The target is a cell surface protein from Vibrionaceae.

Target sequence: MFKYLFLITSFLLLGCQNNLGTEGLEYAKNPDGSYDKTIIVNYVGKEKNVIIPDYVTEIGYGAFRDYELTSVSIPNSVTEIGDYAFVYNQLTSVTIPDSVTKIGVWAFAVNQLTSVTIPDSLTKIEEGAFRGNELTSVTIPDSVTEIGEGAFYSNQLTSVTIPNSVTEIGDYAFRGNELTSVTIPDSVTKIRGWAFSGNKLTSVSIPNSVTEIGDGAFNDSVKIERR

Starting nanobody, numbered sequentially: QVQLVESGGGLAKPGGSLRLSCVATGTFRTIGFMGWYRQAPGKDRELVAEITRFGNTNYADSVKGRFTISRDDAKNAVYLQMSDLKSEDTAVYYCNIDADVEFGRGYRSKSYWGQGTRVTVSS

Co-folded model of the target and the binder:
């Protein structure tokens, strides 16, 4: 009896370690002072390869800021990735689950991402969300209507697909990439300042729907052709 | 918070060389885009050269083949090697650096400008 119970207890503890995720995760507090384990707000662990437990629904503000992470496993339960959640890490890749409906300001800024698949449920690419990575291409989902300030600033993009849903391209959105061409969809009405500066464009075709082209949106050498 | 210290301007003869330096000091996390602009008397400020954090460069047509931009991230510095100087290169030269700084509980990217260093090219 006691020997059998001890074995069951040991087996359950070993299984629960994987379900608890990486040691050092800290959770939000409810108003009554109890912990809400669905929301991660901080990381005080030492692992650079973080596994987030499958009961988490939100990765909070700055939760993994500046921890030199090399990888993170984000479960399909997560719906929100907060502002600055993974800023200043060393992520070379990340799988963002299709369940994610929000990626916050600077959430993946200053990592080493060479690619990313952006969830189809996003309506906006927030300010700086992927700034300062190593992306060589990106496909922006058809759900997106707005590309925020500096969203892809300082990457290595040689191509980008901007869908017909986008109406606004924010300040610095693609500044400091390697684009040799870009197609501006007929849906776009605003291209804000420096949005495509510091690229390799020689010309661009701008639809008549665009009523605002911000200062420095294209380098002076770029031939602008209206259509 | 962030200060840019420019040096290397001055007088040159046509065909001569100068090397401009700009060093960022103060509190910041990372430096992104760096560049040199110039403004001649009675003219608008214009881009001369720019360099990404990956070392990719763009130049104004008027300086291609004569000027070389470079950066040293260990020193937080950007340089402009100017060769085969011409009278039309006479201007005040400004460095420009984009840096990430802490702001509130988060970060902002801010553009910083030097005070300017004069380059005069005359016979």
């Amino acid at each position: 009896m006691f020997k059998y119970l001890f074995l069951i207890t040991s087996f359950l503890l070993l299984g629960c370690q994987n379900n608890l995720g990486t040691e050092g995760l800290e959770y939000a507090k409810n108003p009554d002072g109890s912990y809400d384990k669905t929301i991660i707000v901080n990381y005080v662990g030492k692992e650079k390869n973080v596994i987030i437990p499958d009961y988490v629904t939100e990765i909070g503000y700055g939760a993994f800021r500046d921890y030199e992470l090399t990888s993170v496993s984000i479960p399909n339960s997560v719906t929100e990735i907060g502002d600055y959640a993974f800023v200043y890490n060393q992520l070379t890749s990340v799988t963002i689950p299709d369940s994610v409906t929000k990626i916050g300001v600077w959430a993946f800024a200053v990592n080493q991402l060479t690619s990313v698949t952006i969830p189809d449920s996003l309506t906006k690419i927030e300010e700086g969300a992927f700034r300062g990575n190593e992306l060589t291409s990106v496909t922006i989902p058809d759900s997106v209507t707005e590309i925020g300030e500096g969203a892809f600033y300082s990457n290595q993009l040689t191509s980008v697909t901007i869908p017909n849903s986008v109406t606004e391209i924010g300040d610095y959105a693609f500044r400091g990439n390697e684009l040799t061409s870009v197609t501006i969809p007929d849906s776009v009405t605003k291209i804000r300042g420096w949005a495509f500066s510091g690229n390799k464009l020689t010309s661009v075709s701008i639809p008549n729907s665009v009523t605002e082209i911000g200062d420095g949106a294209f380098n002076d050498s770029v031939k602008i052709e209206r259509r | 918070q962030v200060q840019l210290v420019e040096s290397g301007g001055g007088l040159a003869k046509p065909g001569g060389s100068l090397r401009l330096s700009c060093v960022a000091t103060g509190t910041f996390r990372t430096i992104g885009f760096m560049g040199w602009y110039r403004q001649a008397p009675g003219k608008d400020r214009e881009l001369v050269a720019e360099i990404t954090r990956f070392g990719n460069t763009n130049y104004a047509d008027s300086v291609k083949g004569r000027f070389t931009i470079s950066r040293d991230d260990a020193k937080n510095a950007v340089y402009l090697q100017m060769s085969d100087l011409k009278s039309e290169d006479t201007a005040v030269y400004y460095c420009n650096i984009d840096a990430d700084v802490e702001f509130g509980r988060g970060y902002r990217s801010k553009s910083y400008w030097g005070q300017g260093t004069r380059v005069t090219v005359s016979s």

All structures and effects come from comparing computed models of the complex, and none is measured.

## Mutant 1: F33D/R105G

Following F33D/R105G, the nanobody is predicted to bind far more weakly. In CDR1, F33 lies against target R175, G176 and G198, whereas aspartate contacts target Y153 and S154. In CDR3, G105 keeps the backbone hydrogen bonds to target Y61 and R65 but loses the packing against Y61. Either loss of packing could contribute, and the starting sequence remains the working design.

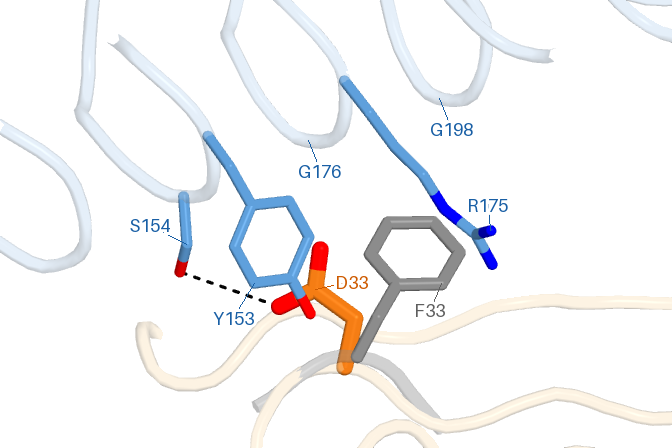
F33D near target Y153, R175 and G176, with the old side chain gray, the new one orange and target residues blue. Each close-up shows one of several predicted models, with close polar atoms joined by dashes; the text counts only contacts that most of the models share.

## Mutant 2: F54A/G106R

F54A/G106R appears highly detrimental to predicted binding. F54 in CDR2 originally covers target E134, N155 and Q156, and the backbone of G106 in CDR3 bonds to target Y61. The mutant cannot be placed reliably, so lost aromatic surface and crowding by arginine are only possible explanations.

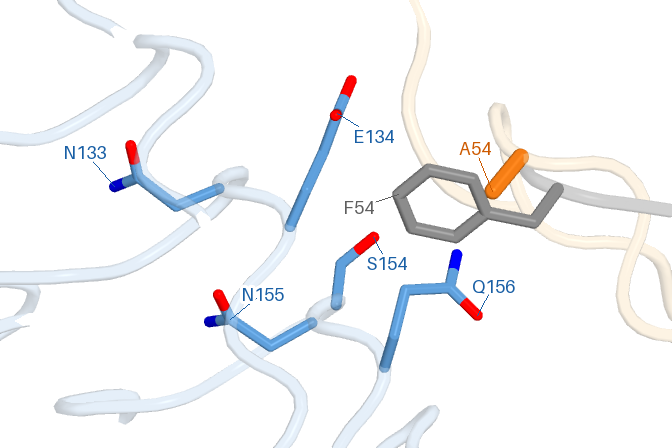
F54A beside target E134, N155 and Q156.

## Mutant 3: D100Y

The D100Y variant, modelled with the target, is seemingly a much weaker binder. D100 in CDR3 forms a salt bridge with target R131, bonds to Y88 and touches W106. The mutant's placement is uncertain, but a bulky, neutral ring probably suits this site poorly.

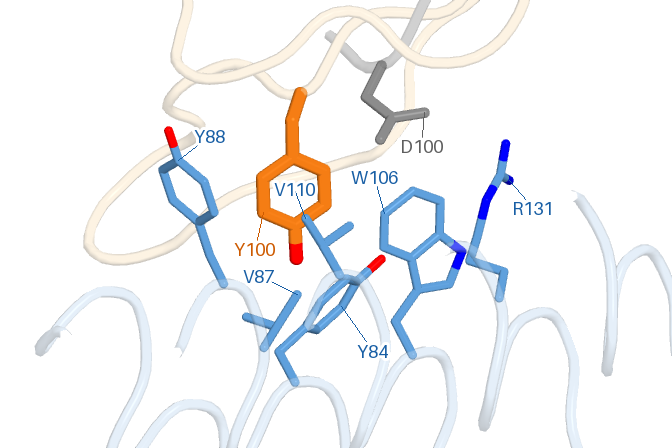
D100Y among target Y88, W106 and R131.

## Mutant 4: G106L/Y107K

Introducing G106L/Y107K sharply lowers predicted affinity. Y107 in CDR3 normally nestles among target R65, Y84, V87, Y88 and W106. No dependable complex emerges. Lysine may be a poor partner for this largely aromatic patch, or leucine may strain the loop.

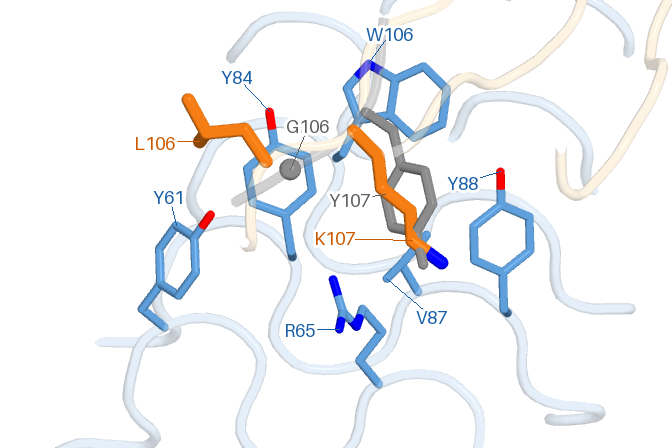
G106L/Y107K near target Y61, R65, Y84, Y88 and W106.

## Mutant 5: R29P

With the working design as the baseline, R29P greatly lowers computed affinity. R29 in CDR1 pairs with target D66 and rests on Y88. Proline may distort the loop by constraining its backbone, although the mutant's position is too uncertain to confirm this.

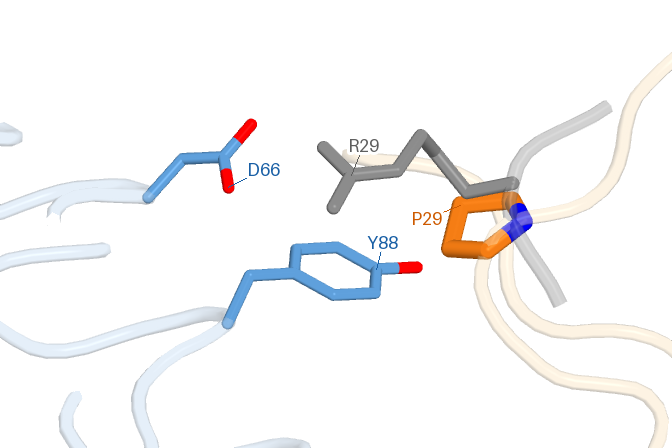
R29P, overlaid on the earlier design's pose, near target D66 and Y88.

## Mutant 6: E50D/N58L

After E50D/N58L, much weaker binding is expected. Both positions belong to CDR2, where E50 bonds to target N219, and N58 to target K200 and the N199 backbone. A shorter acid and a nonpolar leucine plausibly disrupt this polar network, but the model settles on no clear arrangement.

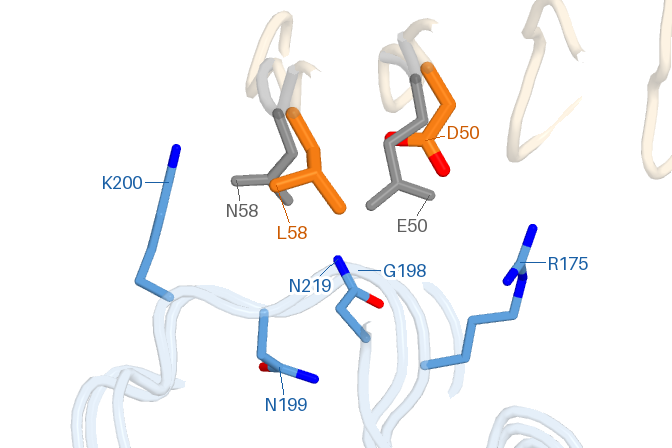
E50D/N58L, overlaid on the earlier design's pose, near target N199, K200 and N219.

## Mutant 7: D98E

D98E appears beneficial to predicted binding. The CDR3 acid keeps its hydrogen bond to target Y153 and its salt bridge with R175. Binder E50 trades its bond to target N219 for a salt bridge with R175, and the binder's T30 backbone gains a bond to target Y88, while binder F33 loses some contacts. The extra methylene may let both acids engage the same arginine. D98E joins the working design.

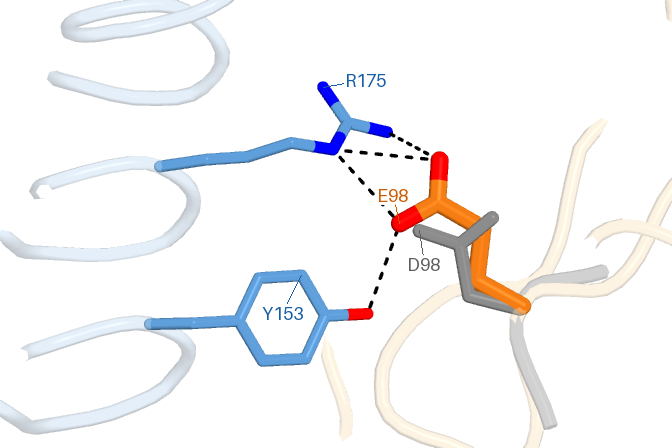
D98E beside target Y153 and R175.

## Mutant 8: T30L/Y107F

Modelled in the complex, T30L/Y107F is seemingly a stronger binder. In CDR1, L30 gives up threonine's hydrogen bonds to target Y88 for nonpolar contact with V110. Binder F107 retains the tyrosine's contacts, suggesting that the hydroxyl is dispensable, and binder N58 gains a bond to target N219. Both replacements are carried forward, though their separate contributions are unknown.

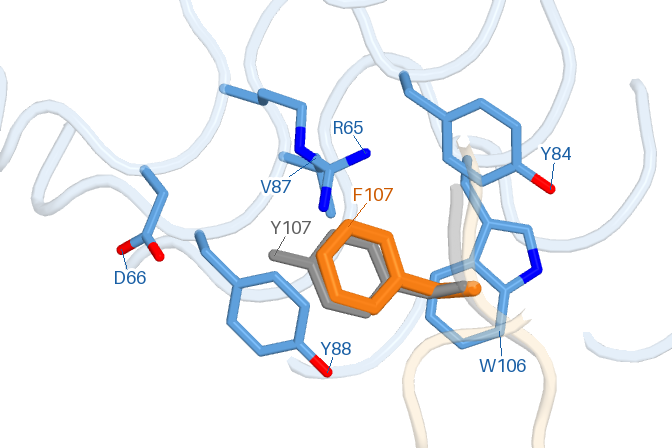
Y107F among target R65, Y84, V87, Y88 and W106.

## Mutant 9: R29I/F107E

Introducing R29I/F107E greatly reduces predicted affinity. Isoleucine still touches target Y88 but cannot pair with D66. Glutamate only grazes target Y84 and W106, and binder L30 and R105 also lose contacts. Exchanging a well-packed ring for a charge is a likely cause, although it is not tested alone.

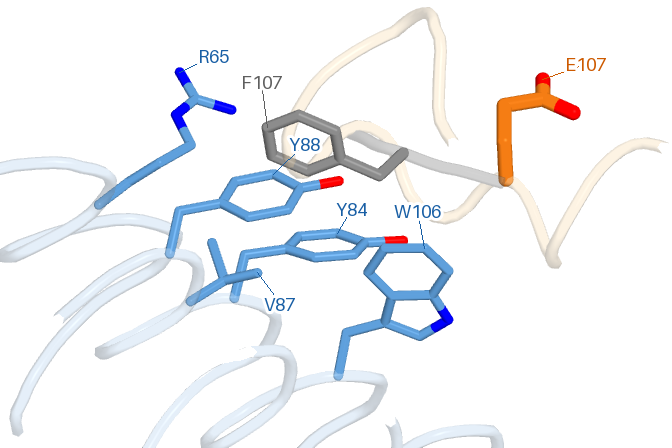
F107E near target Y84, V87, Y88 and W106.

## Mutant 10: R105D

Relative to the working design, R105D keeps computed affinity near baseline and is not adopted. Aspartate still lies against target Y61, hydrogen bonds to it and preserves the backbone bond to target R65. This may explain why reversing the charge matters so little.

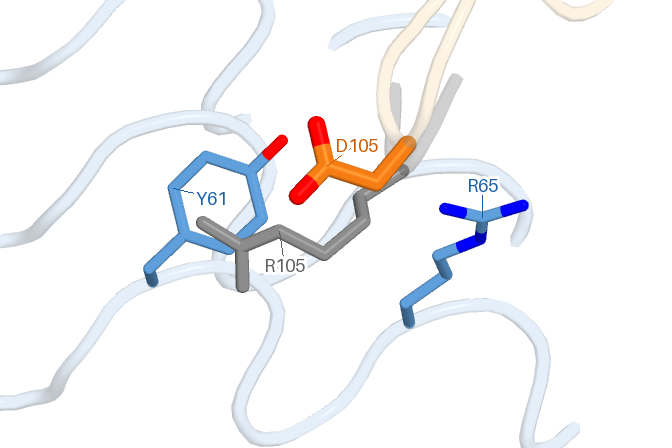
R105D beside target Y61 and R65.

## Mutant 11: F33D/E102Y

Following F33D/E102Y, binding is predicted to be far weaker. Binder D33 bonds to target Y153 but loses the ring's packing against Y153, R175 and G176. In CDR3, E102 only brushes target R65, and tyrosine finds no lasting partner. The nanobody shifts and its E98 loses the bond to target Y153, perhaps because the ring helped seat this region.

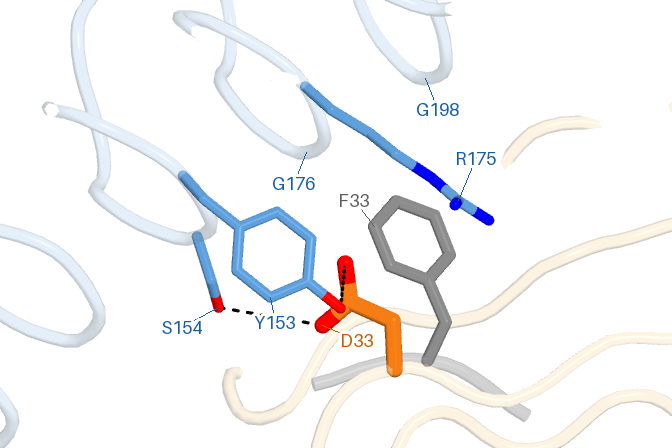
F33D near target Y153, R175 and G176.

## Mutant 12: R29M

R29M appears largely inconsequential for predicted binding and is not retained. Methionine stays against target Y88, while the salt bridge to D66 disappears, as do hydrogen bonds from binder N58, D100 and F107. The bridge thus seems dispensable, which points to backbone constraint or lost packing as proline's earlier problem.

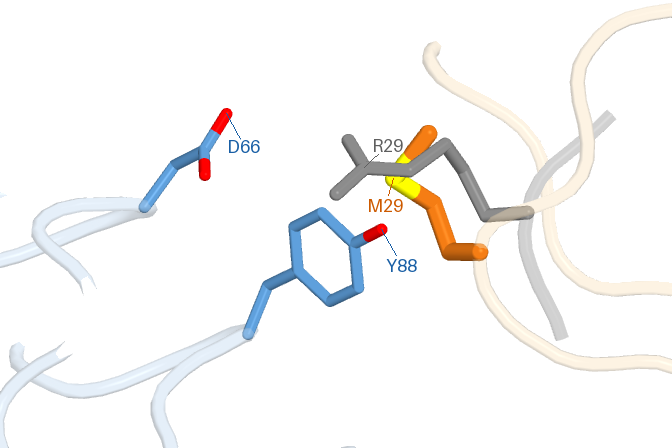
R29M beside target D66 and Y88.

## Mutant 13: D100E

The modelled D100E variant is seemingly a much weaker binder. Glutamate preserves the contacts with target Y88, W106 and R131, but the nanobody moves and its R105 backbone loses the bond to target Y61. The contacts hardly account for so large a drop. A longer side chain may keep the same partners only by displacing the binder.

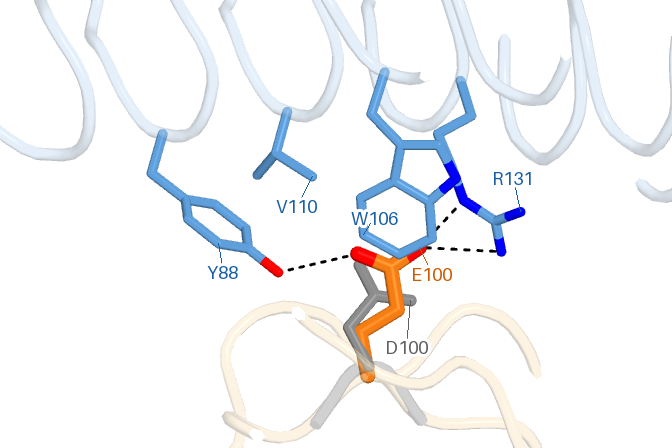
D100E among target Y88, W106 and R131.

## Mutant 14: F33D

Introducing F33D alone sharply lowers expected affinity. Aspartate gains a salt bridge with target R175 and a backbone bond to Y153, but no longer packs against R175 and G176. Binder R29 also approaches the like-charged target R65. The new polar contacts apparently cannot substitute for the ring.

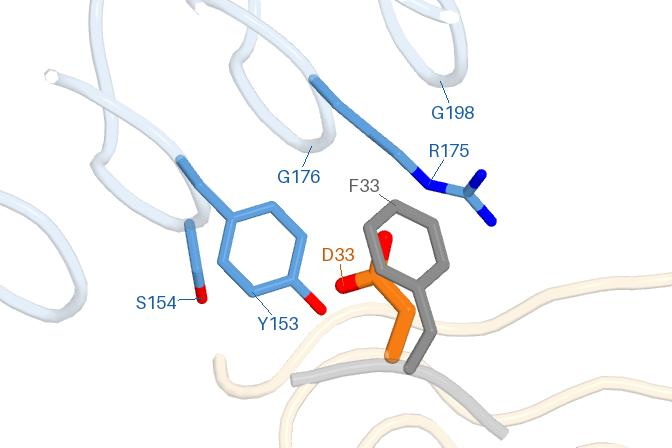
F33D beside target Y153, R175 and G176.

## Mutant 15: N58K

Against the working design, N58K greatly lowers predicted affinity. Binder N58 bonds to target N219, and the mutant has no trustworthy placement. Lysine may be too long for this site, or be repelled by nearby target K200.

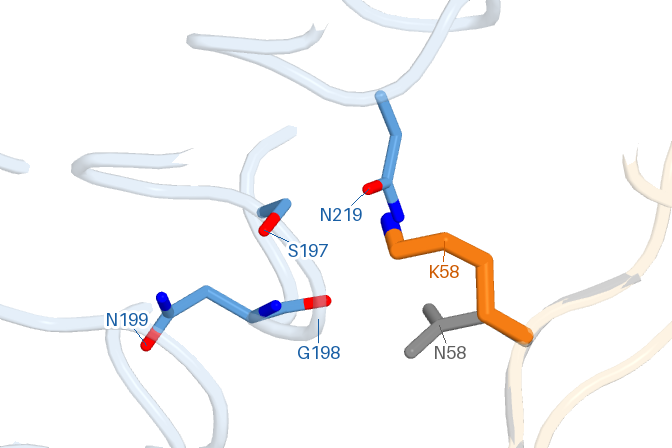
N58K, overlaid on the earlier design's pose, near target G198, N199 and N219.

## Mutant 16: G32D/F33W

Following G32D/F33W, the nanobody is expected to bind far more weakly. In CDR1, G32 only skims target Y153 and S154, whereas aspartate presses against both, bonds to S154 and pairs with R131. Tryptophan contacts target R175 and G198 but leaves Y153 and G176, and binder N58 loses its bond to target N219. The added contacts do not explain the decline, though two larger neighbours may crowd the loop. Neither replacement is kept.

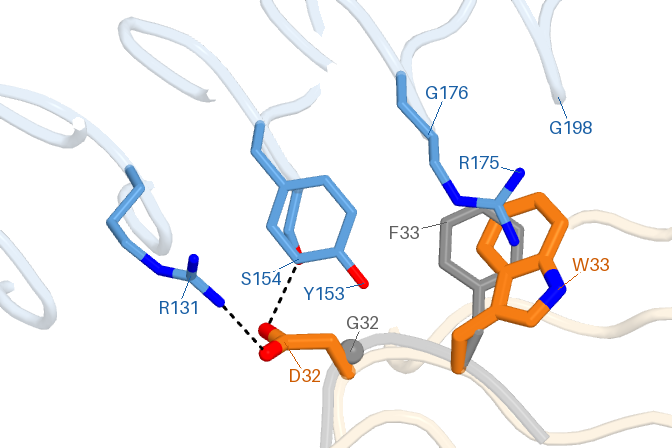
G32D/F33W near target R131, Y153, S154, R175 and G198.

## The resulting design

The best design carries T30L/D98E/Y107F. Its interface is modelled with confidence, and it is predicted to bind far more strongly than the starting nanobody.

Final sequence: QVQLVESGGGLAKPGGSLRLSCVATGTFRLIGFMGWYRQAPGKDRELVAEITRFGNTNYADSVKGRFTISRDDAKNAVYLQMSDLKSEDTAVYYCNIEADVEFGRGFRSKSYWGQGTRVTVSS

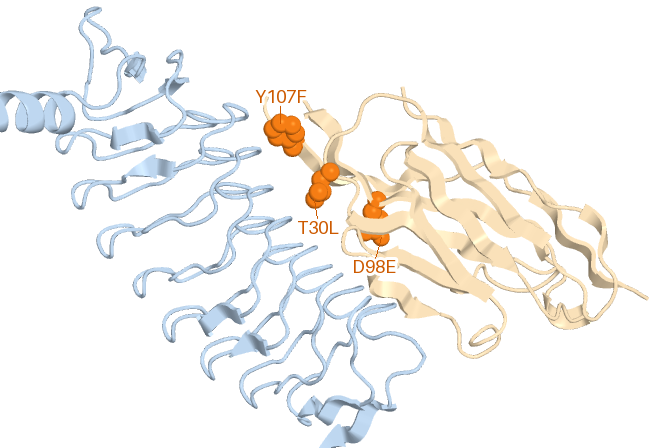
The final complex, with the target pale blue, the binder pale orange and the T30L/D98E/Y107F side chains as orange spheres.

The predictions favor aromatic packing flanked by acids of particular lengths. Binder position 107 suits a ring against target Y84, V87, Y88 and W106, and position 33 suits phenylalanine over target Y153, R175 and G176. Glutamate is preferred at binder position 98, facing target R175, but aspartate at 100, facing target R131. Binder position 58 favors a small, neutral amide. Support for binder L30, E50, F54, G32 and G106 comes only from paired replacements.

Positive charge seems optional at binder positions 29 and 105. The models argue against proline at 29, charged residues at 33, 58 or 107, and larger side chains at 100, even when a replacement adds or preserves a salt bridge.